The target was the peptidyl-prolyl cis-trans isomerase FKBP1A.

Target sequence: MGVQVETISSGDGRTFPKRGQTCVVHYTGMLEDGKKFDSSRDRNKPFKFTLGKQEVIRGWEEGVAQMSVGQRAKLIISPDYAYGATGHPGIIPPHATLVFDVELLKLE

Starting nanobody (VHH), numbered sequentially along the chain: QVQLVESGGGLVQPGGRLRLSCAASGFTERIYSMQWYRQSPGTERELVAAIATESGITDYGDSVKGRFTISRDNAKTTVYLEMNSLKPEDTATYYCSAEVGIRRYWGRGTQVTVSS

The predicted pose of the binder on its target:
Amino acid sequence: MGVQVETISSGDGRTFPKRGQTCVVHYTGMLEDGKKFDSSRDRNKPFKFTLGKQEVIRGWEEGVAQMSVGQRAKLIISPDYAYGATGHPGIIPPHATLVFDVELLKLE
Amino acid sequence: QVQLVESGGGLVQPGGRLRLSCAASGFTERIYSMQWYRQSPGTERELVAAIATESGITDYGDSVKGRFTISRDNAKTTVYLEMNSLKPEDTATYYCSAEVGIRRYWGRGTQVTVSS
Repeated sequence: MGVQVETISSGDGRTFPKRGQTCVVHYTGMLEDGKKFDSSRDRNKPFKFTLGKQEVIRGWEEGVAQMSVGQRAKLIISPDYAYGATGHPGIIPPHATLVFDVELLKLE
Repeated sequence: QVQLVESGGGLVQPGGRLRLSCAASGFTERIYSMQWYRQSPGTERELVAAIATESGITDYGDSVKGRFTISRDNAKTTVYLEMNSLKPEDTATYYCSAEVGIRRYWGRGTQVTVSS
């Protein structure tokens, strides 16, 4: 399955990240049951990454690329696109499907 | 300065053995897991092996299972890949990676060539 993108709020529908652009996002990462394990919103600091450089888990590379500027979406990410069989015990179980609430704030 | 430095690559005959090392330094946050990936010309990077740094839980790509073993040192800053029964198909650049939260870091890679 990889990553499924479910829109929460529409973006502009025309400005999509390209390879080499820096994506500026806010996100909240959750387990399937809704338990939060990380959030840029709690830190009050947007998260930045450059698309196409494999700087983030694969589900983000493919999922955020489908979002337009201003969009907020739920990314449902299968384990093979996230942390796989190893997980991070105490934080993310092995074979966990993850849900990220991601808002694409801007491109730089 | 975060760094991942691979070593141990080289030229080896089919059926041979190699041991790769990846030393992690400069990380200020806990590394969740470390992995070996490989890439041949014209292909995408594929997972070879992964180890969760605290628990020691491992995972392997299907094509290397039973032949390769990932392990780590007691300080959890260096990972190893023991490669046995090497085949020409194992020829690739081998990359070390480390996961810290959602972010992933990469080494520069080390070449492994299996040929007679």

All structures and effects on binding described here were computed from models of the interface, and none was measured.

## Mutant 1: R103A

R103A, in CDR3, was predicted to be deleterious relative to the starting design, which remained the incumbent. Arg103 had packed against target Phe47, hydrogen-bonded to the Lys48 backbone and formed a salt bridge with Glu55. The mutant could not be placed with confidence, plausibly because alanine has neither the reach nor the charge for these interactions.

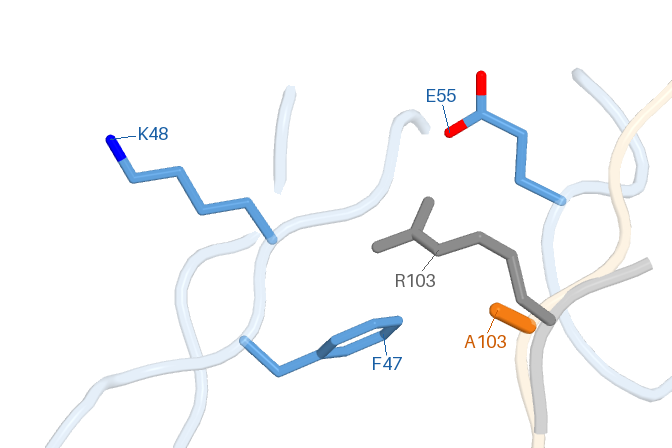
R103A with target Phe47, Lys48 and Glu55, showing the old side chain in gray, the new one in orange and target residues in blue. The close-ups each come from a single predicted structure, whose polar contacts are dashed; only those that persist from model to model count as bonds in the text.

## Mutant 2: S33Q

The CDR1 mutation S33Q was predicted to be beneficial and gave a new incumbent. Ser33 had only grazed target Thr86, whereas Gln33 hydrogen-bonded to Thr86 and to the backbones of Tyr83 and Gly87. The longer side chain apparently brought its amide within reach of these polar groups. Binder Arg30 also gained packing against target His88, as did binder Tyr32 against target Tyr83.

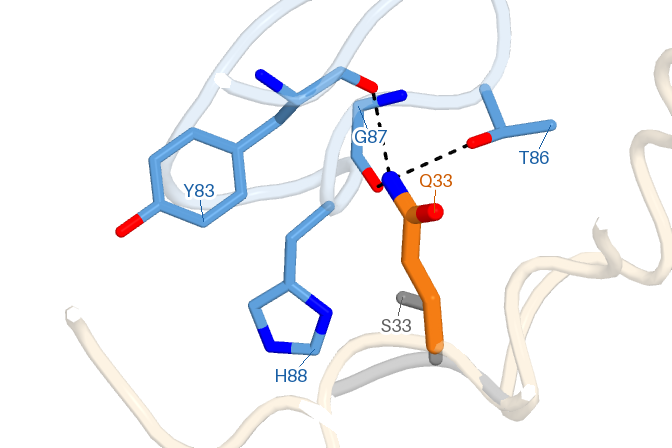
S33Q with target Tyr83, Thr86, Gly87 and His88.

## Mutant 3: G101Q

A deleterious effect was predicted for G101Q in CDR3, and it was discarded. The backbone of Gly101 had hydrogen-bonded to target Tyr83, but the mutant had no reliable pose. A side chain here may crowd the target or disfavor a loop conformation that glycine adopts easily.

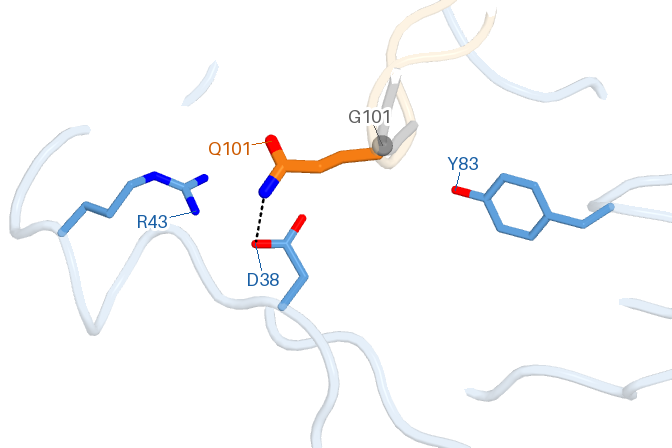
G101Q with target Asp38, Arg43 and Tyr83.

## Mutant 4: R30K, Y32R, D59T

R30K and Y32R in CDR1, combined with D59T in CDR2, were predicted to be strongly deleterious and were not retained. In the incumbent, Arg30 lay against target His88, Tyr32 against Tyr83 and His88, and Asp59 against Ala85. The mutant's placement was uncertain, and the loss could not be assigned to any one mutation.

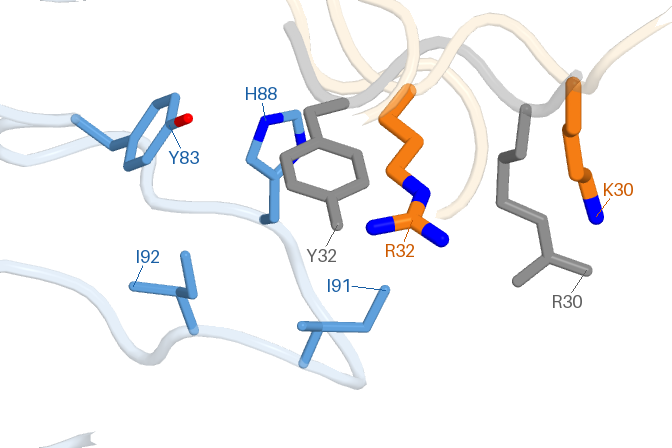
Y32R and R30K with target Tyr83, His88, Ile91 and Ile92.

## Mutant 5: Y32D, A52M, I57F

Combining Y32D in CDR1 with A52M and I57F in CDR2 was predicted to be highly deleterious, so the incumbent stood. Tyr32 had packed against target Tyr83 and His88, Ala52 had skimmed Thr86, Gly87 and Pro89, and binder Ile57 had rested on Thr86. No dependable complex emerged. Removal of the aromatic ring, added bulk in CDR2, or both could have been responsible.

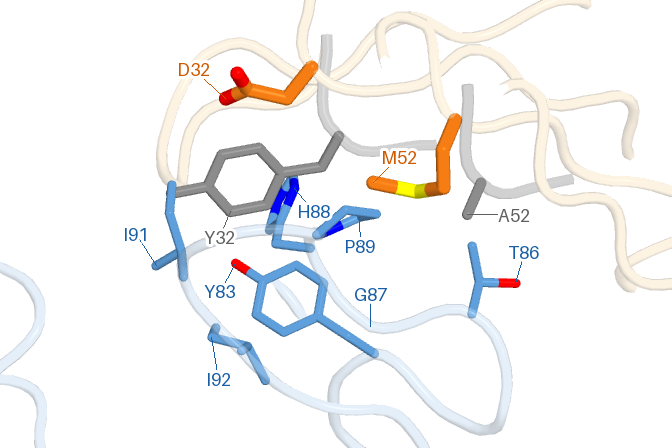
A52M and Y32D with target Tyr83, Thr86, Gly87, His88 and Pro89.

## Mutant 6: I102V

I102V, in CDR3, was predicted to be neutral and was not adopted. Like isoleucine, valine packed against target Phe47, Trp60 and Phe100 and made a backbone-to-backbone hydrogen bond with target Ile57. Packing against target Tyr27 and a backbone hydrogen bond to Tyr83 were lost. The smaller branched side chain evidently still filled this aromatic pocket adequately.

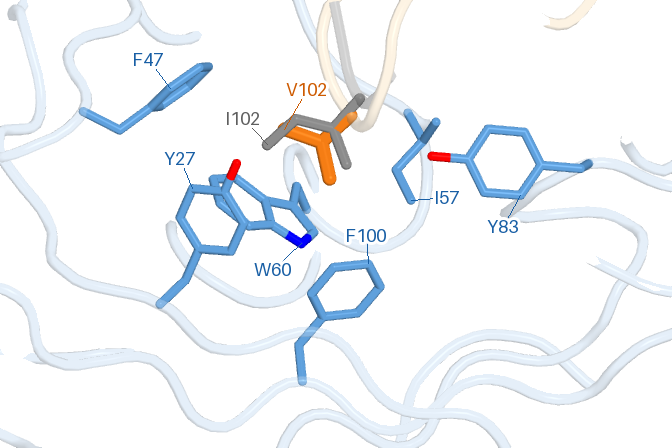
I102V with target Tyr27, Phe47, Ile57, Trp60, Tyr83 and Phe100.

## Mutant 7: R104K

For R104K in CDR3 the predicted effect was neutral, leaving the incumbent in place. Packing shifted from target Glu55 to Val56, while the backbone-to-backbone hydrogen bond with Glu55 persisted. That bond requires no particular side chain, which may explain why either long, basic residue served.

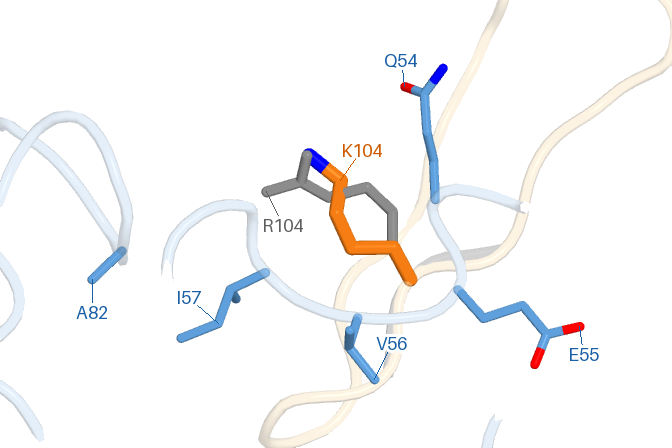
R104K with target Gln54, Glu55 and Val56.

## Mutant 8: S55D

The CDR2 mutation S55D was predicted to be deleterious and was dropped. Both serine and aspartate touched target Pro89, but in the mutant binder Arg30 no longer packed against target His88. A carboxylate is costly to desolvate and finds no partner in a nonpolar proline ring, a possible reason for the decline.

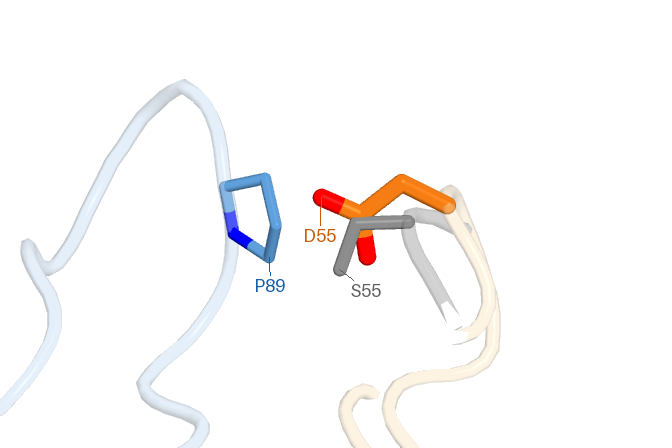
S55D with target Pro89.

## Mutant 9: Y32E

Y32E, in CDR1, was predicted to be strongly deleterious, and the incumbent was kept. The packing of Tyr32 against target Tyr83 and His88 gave way to an unreliable pose. A flexible, charged glutamate was probably a poor substitute for a flat ring against these aromatic residues.

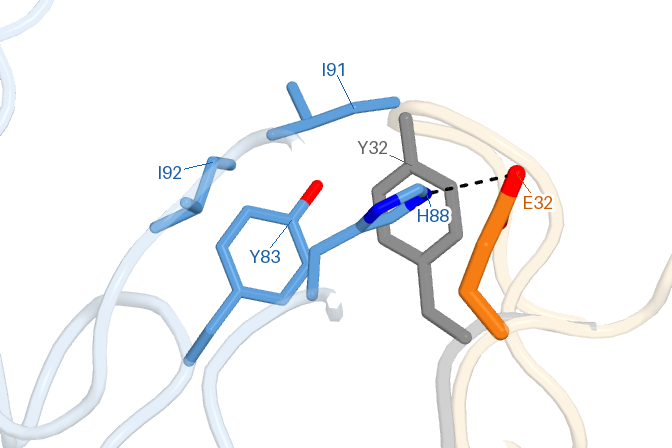
Y32E with target Tyr83, His88, Ile91 and Ile92.

## Mutant 10: Y32L

Y32L carried a strongly deleterious prediction and was rejected. Leucine kept nonpolar bulk where binder Tyr32 had met target Tyr83 and His88, yet the complex could not be modelled confidently. Hydrophobicity alone therefore seemed insufficient, suggesting a need for the shape or aromatic character of tyrosine.

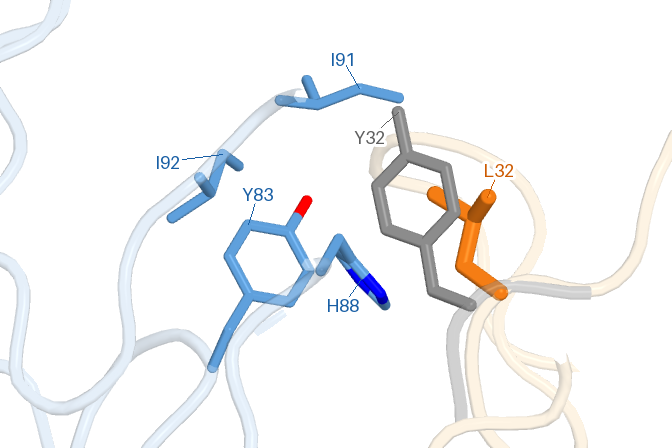
Y32L with target Tyr83, His88, Ile91 and Ile92.

## Mutant 11: Q33T

The predicted effect of Q33T in CDR1 was highly deleterious, so Gln33 stayed. Glutamine had hydrogen-bonded to target Thr86 and the backbones of Tyr83 and Gly87, and the mutant lacked a credible pose. Threonine, like the original serine, was probably too short to make this network, and its branching may have imposed a further cost.

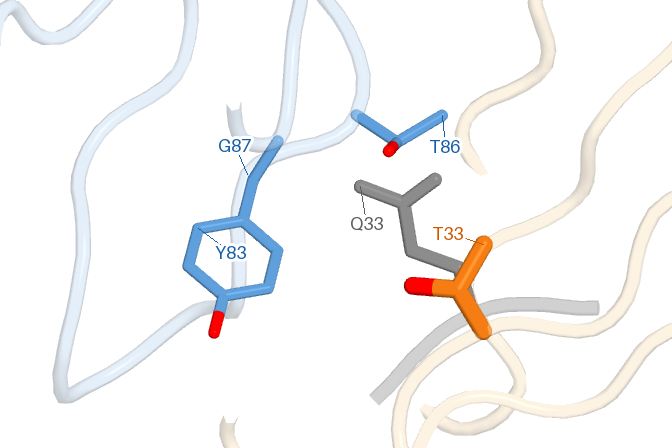
Q33T with target Tyr83, Thr86 and Gly87.

## Mutant 12: A52H

A52H, in CDR2, was predicted to be strongly deleterious and was set aside. Ala52 had made only light contact with target Thr86, Gly87 and Pro89, and with histidine the binding geometry became uncertain. Light contact did not necessarily mean spare room: the imidazole ring may have been too large to fit beside this loop.

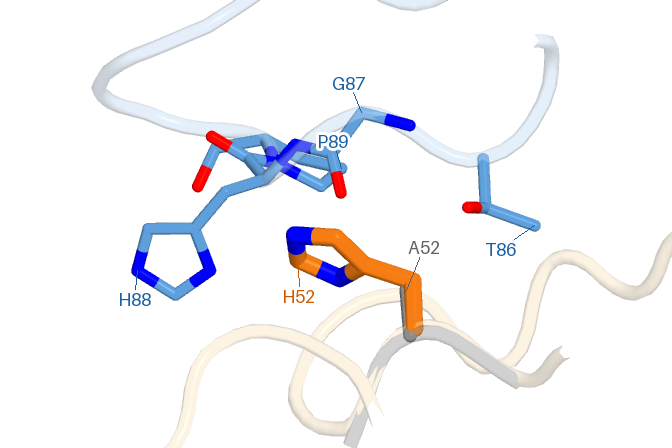
A52H, laid onto the incumbent's pose, with target Thr86, Gly87, His88 and Pro89.

## Mutant 13: E99T, I102V, R104K

Together, the CDR3 mutations E99T, I102V and R104K were predicted to be strongly beneficial, and all were carried into a new incumbent. Thr99 packed against target Tyr83, as glutamate had. Val102 kept the contacts with target Phe47, Trp60, Phe100 and the Ile57 backbone, while giving up those with Tyr27 and Tyr83. Lys104 held the backbone bond to target Glu55 and packed against Val56. Binder Tyr32 additionally reached target Ile92.

Because I102V and R104K had each been neutral in the predictions, removing a charge beside target Tyr83 was a plausible explanation. E99T was not tested alone, however, and the gain may have required the combination.

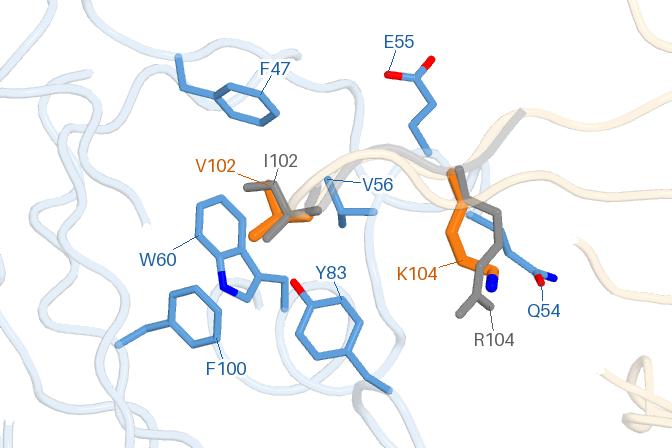
I102V and R104K with target Phe47, Glu55, Val56, Trp60, Tyr83 and Phe100.

## Mutant 14: Y32D

Introduced alone into the new incumbent, Y32D was predicted to be deleterious and was not kept. Asp32 packed against and hydrogen-bonded to target His88, but lost the tyrosine's contacts with Tyr83 and Ile92. The salt bridge between binder Arg103 and target Glu55 also disappeared. The new polar contact apparently did not compensate for the broader packing of the ring.

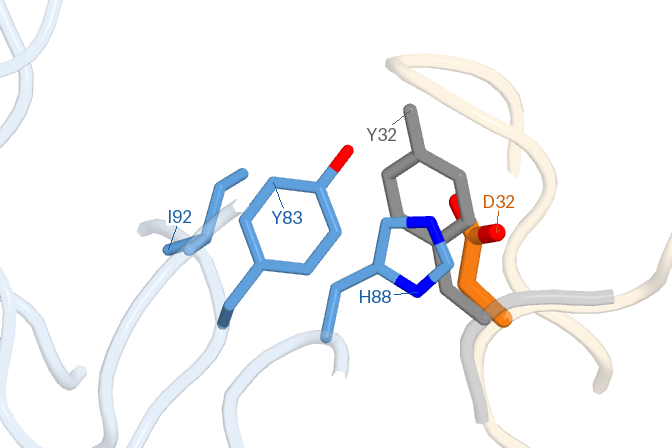
Y32D with target Tyr83, His88 and Ile92.

## Mutant 15: Y32I, V102T, R103K

Y32I in CDR1, with V102T and R103K in CDR3, was predicted to be highly deleterious, and the incumbent was unchanged. No trustworthy pose was obtained. The mutations removed the ring that lay against target Tyr83, His88 and Ile92, added a hydroxyl to the side chain in the aromatic pocket, and replaced the arginine that engaged target Phe47, Lys48 and Glu55. Their effects could not be separated.

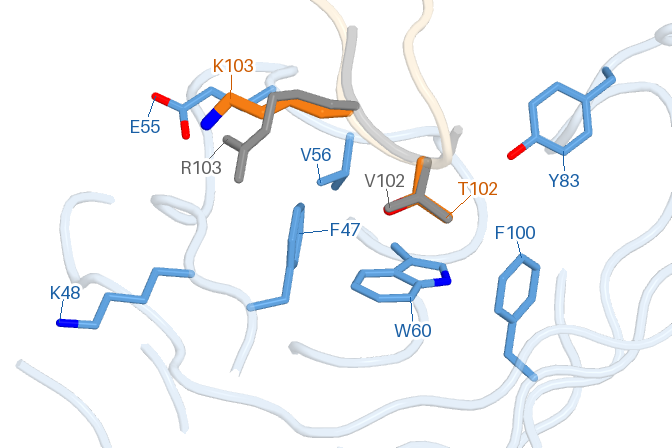
V102T and R103K with target Phe47, Lys48, Glu55, Trp60 and Phe100.

## Mutant 16: S55F

S55F, in CDR2, was predicted to be beneficial, and this mutant became the incumbent. Phe55 packed against target Pro89, as serine had, and binder Ala52, Glu54 and Ile57 now did so too. Aromatic rings stack well on proline, and phenylalanine may have helped CDR2 settle around it. A preference for nonpolar surface would also fit the result with aspartate.

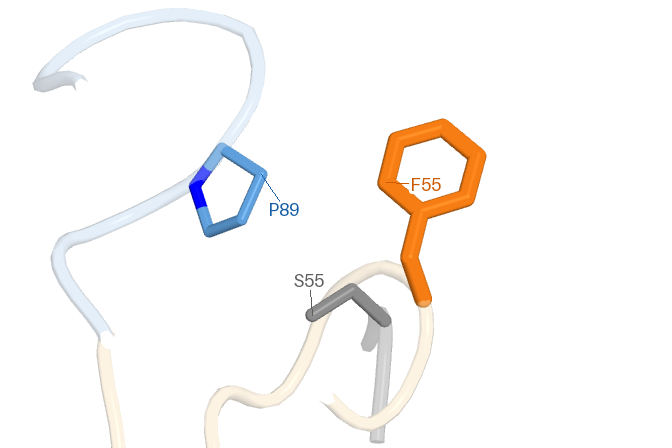
S55F with target Pro89.

## Mutant 17: Y32N

A strongly deleterious effect was predicted for Y32N in CDR1, so Tyr32 was retained. Asn32 hydrogen-bonded to and packed against target His88 but no longer touched Tyr83 or Ile92, and binder Ala52 lost its packing against target Thr86. As asparagine is uncharged, the missing ring was a likelier common cause of the losses here than charge. The contacts did not clearly explain why the predicted penalty exceeded that of aspartate in the previous incumbent.

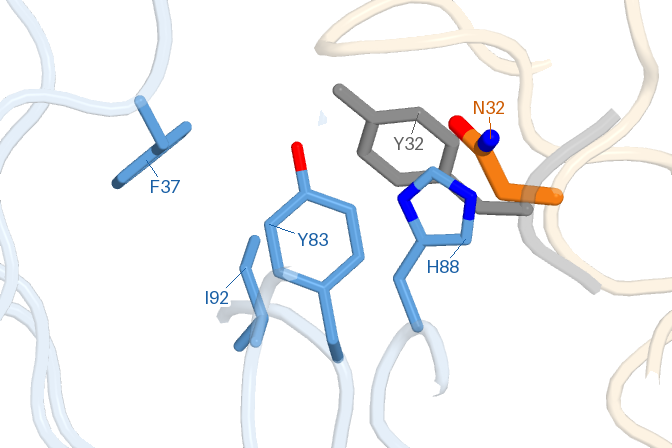
Y32N with target Phe37, Tyr83, His88 and Ile92.

## Mutant 18: A50K, F55Y, R103S

A50K and F55Y in CDR2, with R103S in CDR3, were predicted to be strongly deleterious and were discarded. Lys50 packed against target Thr86, which alanine had only brushed, and Tyr55 stayed on Pro89. Ser103 merely grazed target Phe47, Glu55 and Val56, losing the arginine's packing on Phe47 and its hydrogen bond to the Lys48 backbone. Binder Asp59 also lost contact with target Ala85. A cost from shortening residue 103 would agree with R103A, but was not isolated here.

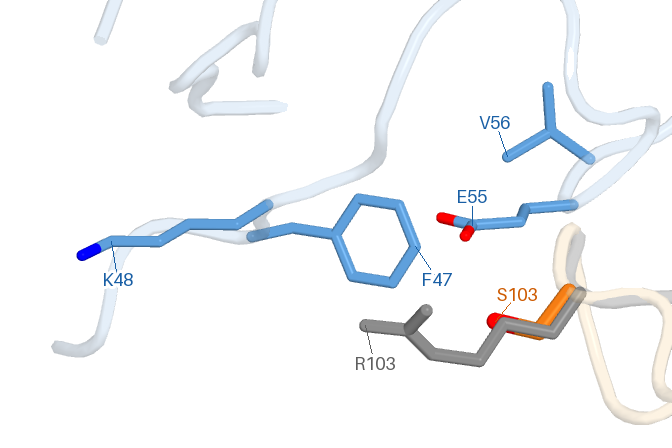
R103S with target Phe47, Lys48, Glu55 and Val56.

## Final design and target preferences

The best design overall was mutant 16, carrying S33Q, S55F, E99T, I102V and R104K. Its interface was modelled with confidence, and the mutations together were predicted to be strongly beneficial relative to the start.

Final sequence: QVQLVESGGGLVQPGGRLRLSCAASGFTERIYQMQWYRQSPGTERELVAAIATEFGITDYGDSVKGRFTISRDNAKTTVYLEMNSLKPEDTATYYCSATVGVRKYWGRGTQVTVSS

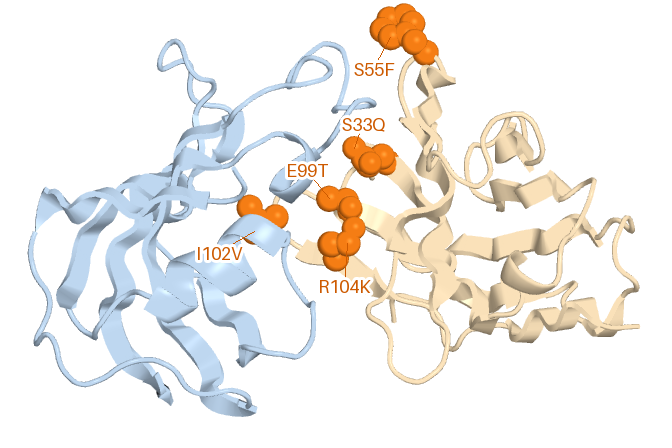
The whole final complex, with the target in pale blue, the binder in pale orange and side chains that differ from the start as orange spheres.

At the target's pocket of Phe47, Trp60 and Phe100, the predictions favored a branched hydrophobic residue, valine or isoleucine, at binder position 102. They favored glycine at 101 and arginine at 103, which reached target Phe47 and the Lys48 backbone, although its salt bridge to Glu55 was absent from the final model. Position 104 accepted lysine or arginine. The backbones of residues 101, 102 and 104 bonded to target Tyr83, Ile57 and Glu55, respectively, and framework Trp106 engaged target Gln54. Threonine at 99 was favored in combination with Val102 and Lys104.

Along the target's surface from Tyr83 to Ile92, the predictions favored tyrosine at binder position 32 for broad packing, glutamine at 33 for hydrogen bonds, a small alanine at 52, and phenylalanine at 55 against target Pro89. They disfavored every nonaromatic replacement tried at 32, short side chains at 33 and 103, added bulk at 52 and 101, and a negative charge at 55.